Q: The target is an excisionase-family DNA-binding protein from Desulfobacter, possibly just one domain of it, and the binder is a three-helix minibinder of 63 residues.

Target sequence: MEILISELCQSIGVSRTTIERWIRQGKLPVSKKGRTYSFHARDLKNWAEKNHIALNLEPRPAQGPETKVEVSLSTALETGGVYHDIDTGSDVPSVINACVERIEAIPDEFKTDLVQQLVQREEALSTGIGGGIAIPHPRTPLEYLEQPMVSACFLKNPVDYHALDKKPVSTLFFILFPELKFHLHLLSSLALYLRNKQFSEFLKTCPEQSELIEKIDALHLADKT

Starting binder: MTDMEILRKALQYFIEFADAETVEEYQELVDIWEDLKSQASPSDAVFLRIAIHIFQNAIRRLQ

What is the site like?

A: It combines helices and loops. A helical stretch of the target from L180 to R195 mixes leucines with small, polar and basic side chains, and nearby lie the target's R121, L125, I129, I135 and H137. All structures and binding changes here are computed, not measured. Each design is built from and compared with the reference, the best design so far.

Q: What does the replacement R8E do to the starting binder?

A: It is predicted to weaken binding. The charge at this position in helix 1 is reversed, but neither version can be placed reliably on the target, so contacts offer no explanation.

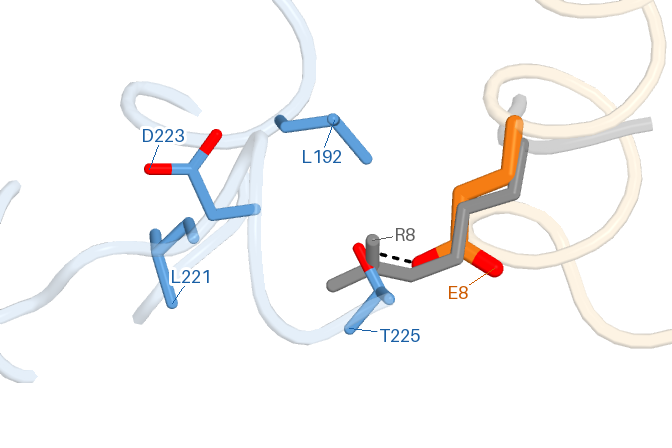
R8E is shown near target L192, L221, D223 and T225, with the old side chain gray, the new one orange and target residues blue. Each close-up shows one of several predicted models, with close polar atoms joined by dashes; the text follows the consensus of the predictions, so the two can differ.

Q: And E21W?

A: Computed binding goes down. An acidic loop residue of the binder becomes a large aromatic one, and the binding position remains too uncertain to say why that hurts.

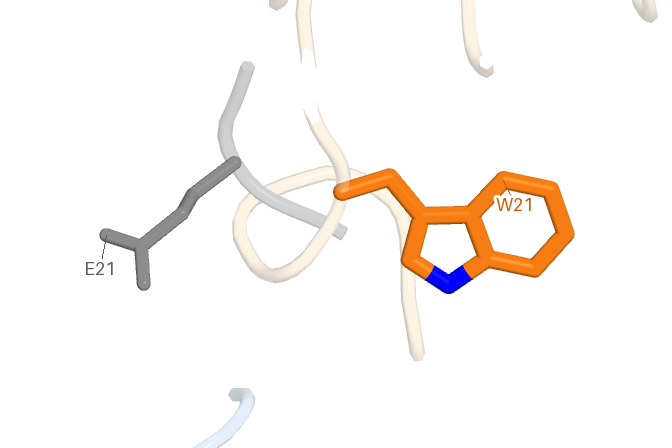
E21W is shown with the old binder laid onto the new pose and no target residue close enough to draw.

Q: What about M4Q, L7V and A51V together?

A: This design is expected to be a weaker binder. It changes helices 1 and 3 at once, again without a trustworthy pose, so no single replacement can be blamed. The start remains the reference.

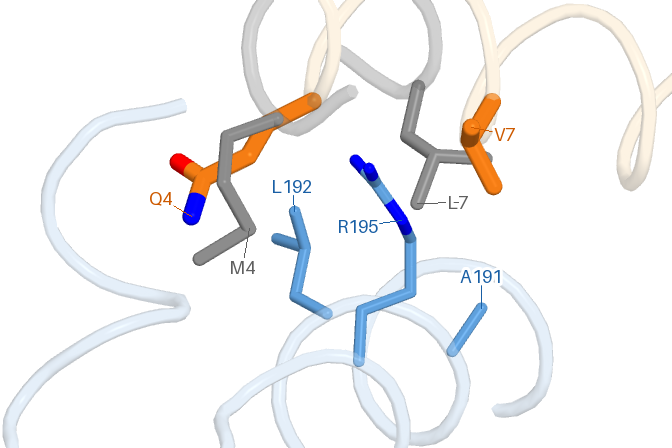
M4Q and L7V are shown with target A191, L192 and R195.

Q: How do S43E and F55I fare?

A: Computed binding goes up sharply, and this becomes the reference. A well-defined pose now appears, with both helix 3 replacements at the interface: E43 lies against target R195, and I55 against target L184. An acid plausibly suits the arginine's surroundings, and isoleucine may fit beside the leucine better than a bulky ring, but their contributions cannot be separated.

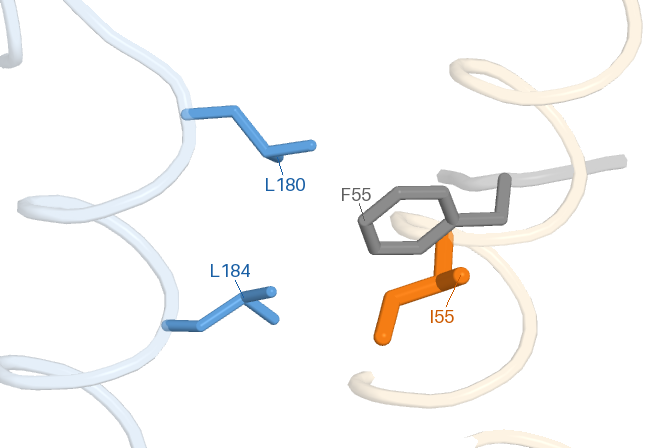
F55I is shown with target L180 and L184.

Q: What happens with F14A?

A: It is predicted to boost binding greatly, and it is carried forward. In helix 1, F14 contacts target K181, L184 and H185, whereas alanine reaches only L184. Its binder neighbours take over, with L11 and I15 meeting H185 and A18 meeting K181. The ring probably props the helix away from the target, and a small side chain lets it settle.

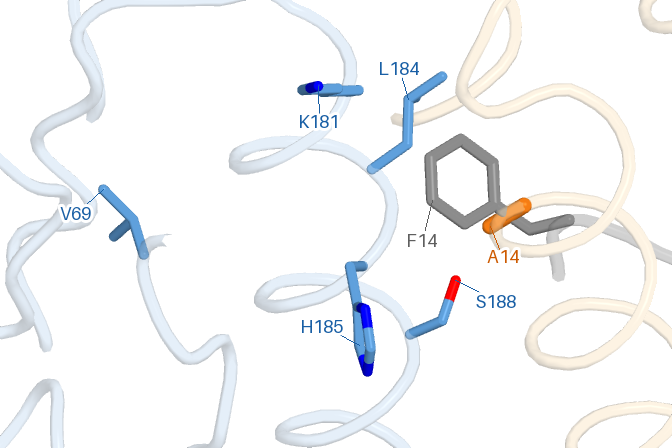
F14A is shown with target K181, L184, H185 and S188.

Q: And E43R?

A: Computed binding drops steeply. The new arginine still lies against target R195 and makes a backbone hydrogen bond with it, but two positive charges now sit close together. Elsewhere, binder L11 gains target T225 and binder H53 loses target L125. Repulsion is the likeliest cause, and E43 stays.

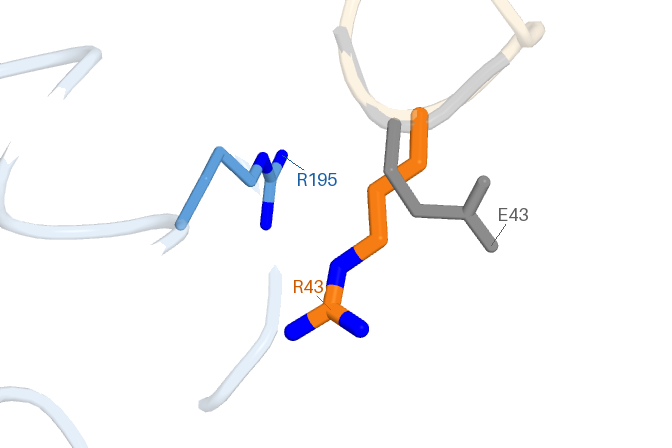
E43R is shown with target R195.

Q: What does L7R do?

A: It is predicted to diminish binding, so L7 stays. That helix 1 leucine nestles against target A191, L192 and R195. Arginine loses A191 and brings its charge close to R195, while the salt bridge from binder D3 to R195 disappears. This again suggests that positive charge is unwelcome here.

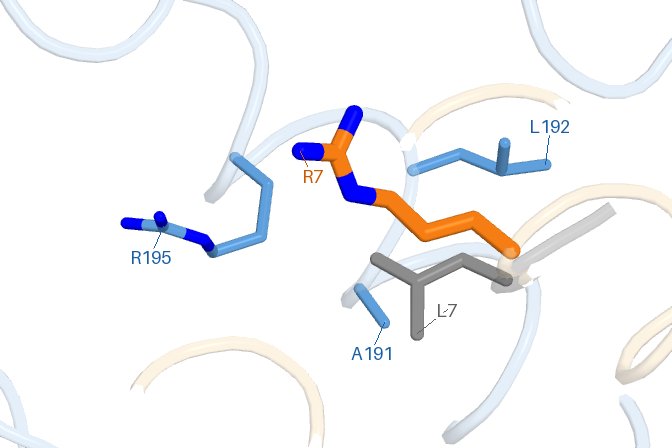
L7R is shown with target A191, L192 and R195.

Q: How about H53M?

A: Computed binding is essentially unchanged, and the reference stands. H53 in helix 3 rests on target R121 and L125. Methionine keeps only L125, and binder I54 loses touch with target H137. Those lost contacts may be worth little, or methionine may compensate against the leucine.

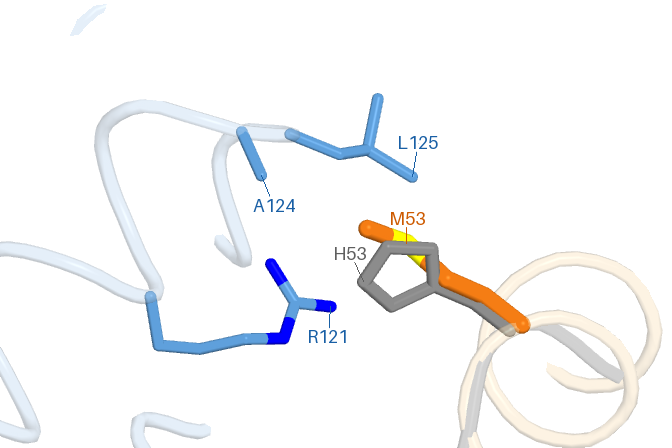
H53M is shown with target R121, A124 and L125.

Q: And F47Y?

A: The design is expected to be a much weaker binder, and F47 is retained. This helix 3 phenylalanine sits among target I129, I135, A191, L194 and R195, a largely hydrophobic pocket. With tyrosine, the binder can no longer be placed reliably. The only addition is a hydroxyl, which probably lacks either room or a hydrogen-bonding partner.

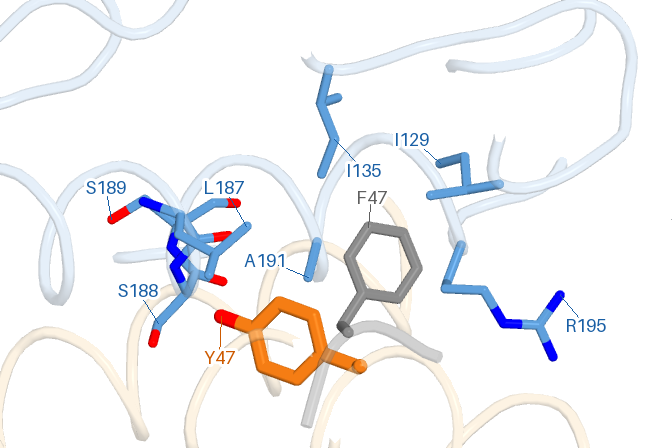
F47Y is laid onto the earlier design's pose, with target residues including I129, I135, A191 and R195.

Q: What comes of S41Y with L62D?

A: The pair is predicted to weaken binding severely and is not kept. In the reference, loop residue S41 only grazes target R195, and L62 in helix 3 has no lasting target contact. The variant has no dependable pose, and such sparse contacts do not explain the loss.

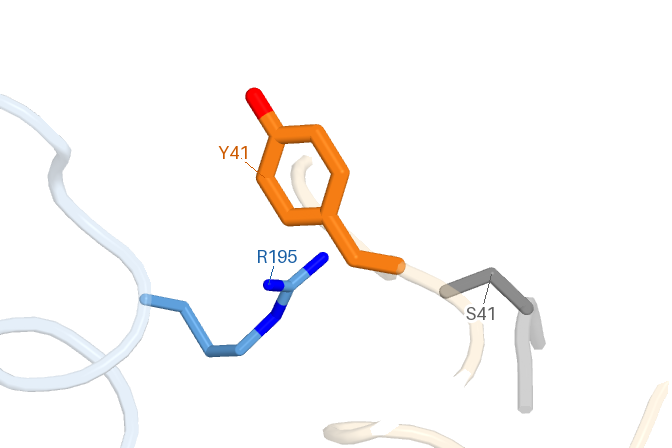
S41Y is laid onto the earlier design's pose beside target R195.

Q: What about E43H?

A: Computed binding goes down, so glutamate stays. Histidine hardly reaches target R195, and binder F47 loses its contact with that arginine, although binder M4 gains one. Glutamate thus ranks above mostly neutral histidine, with positive arginine costing the most, an order consistent with a charge preference near R195.

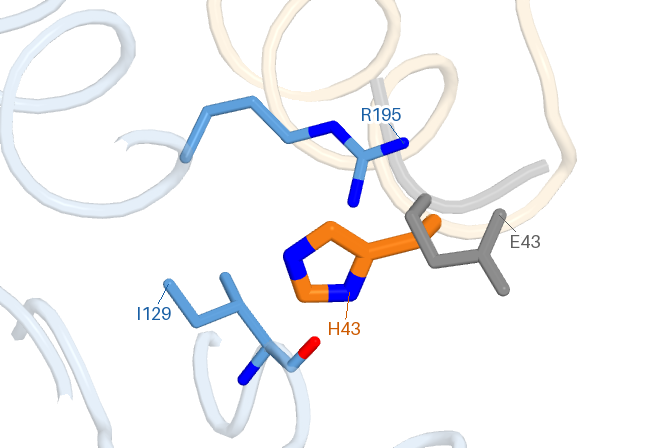
E43H is shown with target I129 and R195.

Q: How does I54D fare?

A: It is predicted to strengthen binding greatly, giving a new reference. I54 in helix 3 leans on target H137, H183 and L184. Aspartate gives up L184 but hydrogen bonds to both histidines and forms a salt bridge with target R121. Binder A51 also comes against target L187. This polar cluster apparently rewards a carboxylate, which can make bonds that isoleucine cannot.

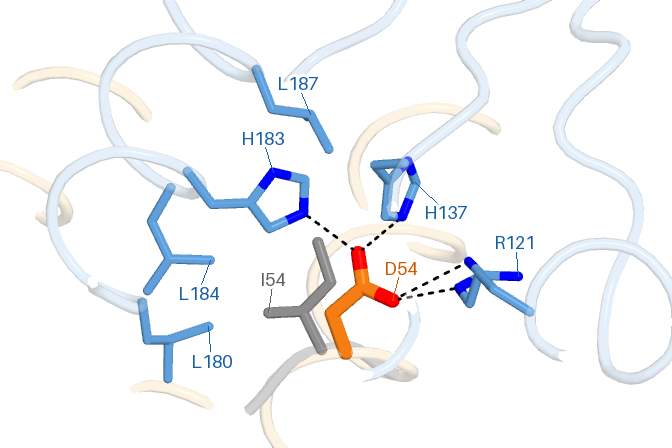
I54D is shown with target residues including R121, H137, H183 and L184.

Q: And R8M, A10N and D54Q together?

A: Computed binding falls a long way, and none is kept. The pose becomes uncertain. In the reference, R8 merely brushes target L192 and L221, and A10 target S188, while D54 holds its polar network. Glutamine is longer and uncharged, making D54Q the natural suspect, though this design does not isolate it.

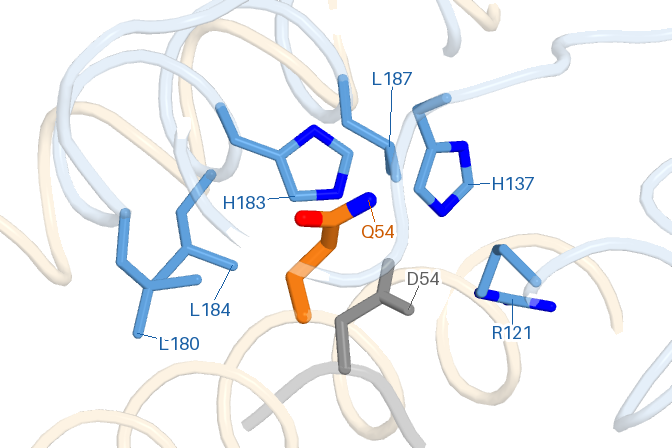
D54Q is laid onto the earlier design's pose, with target residues including R121, H137 and H183.

Q: What does L29F do?

A: Predicted binding stays about level, so L29 remains. That helix 2 leucine skims target L184, and phenylalanine makes no consistent contact. Binder F17 gains target L180, K181 and L184, while binder Y26 loses L180 and binder A51 loses L187. These shifts may cancel out.

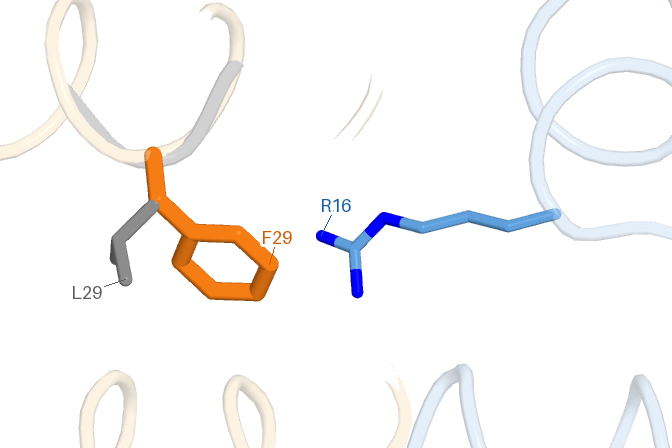
L29F is shown with target R16, the old binder laid onto the new pose.

Q: How about A10M, F17Y and D44A?

A: This is expected to be a stronger binder, and all three enter the reference. M10 rests against target S188, which alanine scarcely reaches. Neither ring at binder position 17 holds a steady contact. D44A gives up a salt bridge with target R195, while binder M4 gains contact with that arginine and binder A51 loses target L187. Fuller packing by M10 could explain the gain, but the credit belongs to the set.

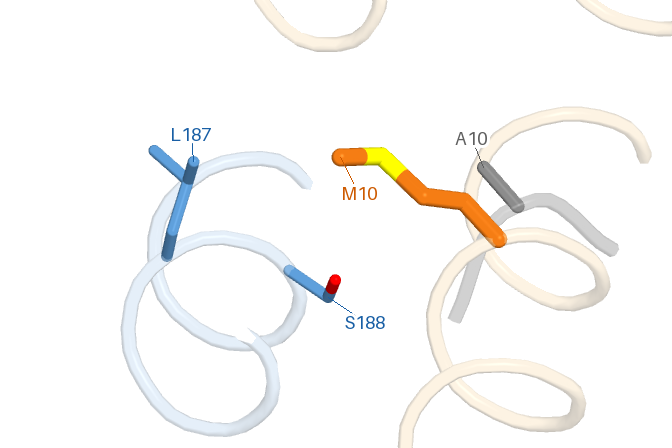
A10M is shown with target L187 and S188.

Q: What happens with A18S, E34R and H53F?

A: Computed binding hardly moves, and the reference holds. F53 adds target A124 to the R121 and L125 contacts that histidine makes, S18 has less contact with target K181 than alanine does, and binder position 34 stays off the interface. Small effects may offset each other, or none may matter much.

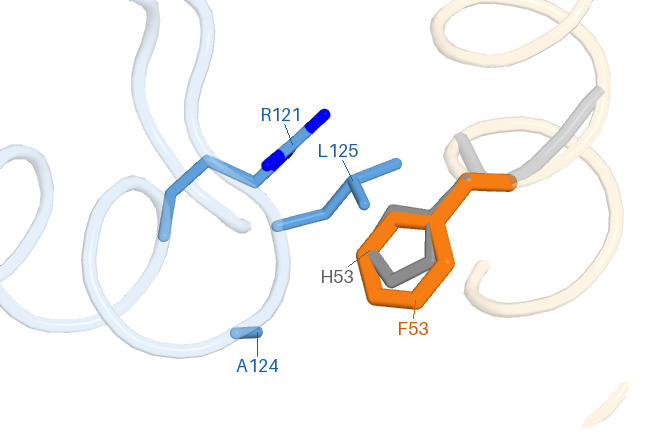
H53F is shown with target R121, A124 and L125.

Q: And R8E, L11Y and Q12E?

A: The design is expected to bind about as well as the reference, and it is not adopted. E8 touches target L192 just as arginine does. Y11 keeps leucine's contacts with target H185, S188, L192 and A222, adds a hydrogen bond to H185, and trades T225 for S189 and D223. E12 loses glutamine's contact with T225. The new contacts bring no net benefit in this combination.

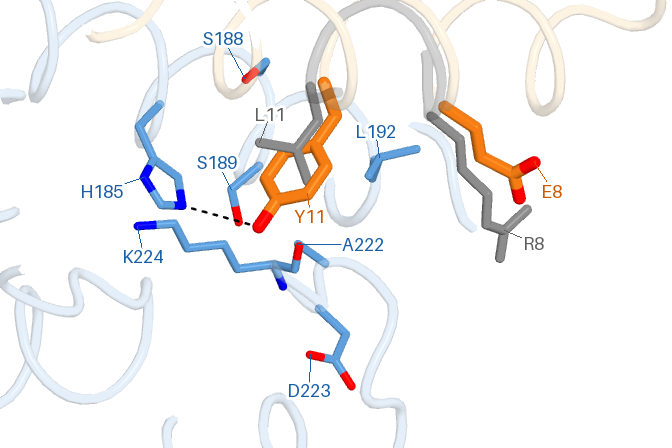
L11Y and R8E are shown with target residues including H185, S188, S189, L192, A222 and D223.

Q: Which design is best overall?

A: The one carrying A10M, F14A, F17Y, S43E, D44A, I54D and F55I. It has a confidently modelled interface and is predicted to bind far more strongly than the start.

Its sequence is: MTDMEILRKMLQYAIEYADAETVEEYQELVDIWEDLKSQASPEAAVFLRIAIHDIQNAIRRLQ

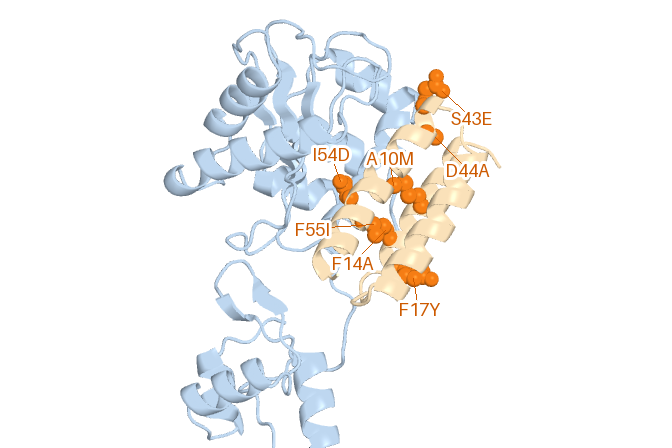
The whole final complex is shown with the target pale blue, the binder pale orange and side chains that differ from the start as orange spheres.

Q: So what does this target want from a binder?

A: The predictions favor an interface carried by binder helices 1 and 3. On helix 3, they favor phenylalanine at 47 in the hydrophobic pocket by target I129 and I135, and aspartate at 54 facing target R121, H137 and H183. Glutamate is preferred at 43 beside target R195, and it arrives together with isoleucine at 55 against target L184. On helix 1, they favor leucine at 7 and a small residue at 14, which seems to let L11, I15 and nearby A18 reach the target helix. Methionine at 10 is supported only as part of a group, and position 53 appears tolerant.

They argue against added positive charge near target R195, as at binder positions 7 and 43, and against a bulky ring at 14, a hydroxyl on the ring at 47, or giving up the carboxylate at 54.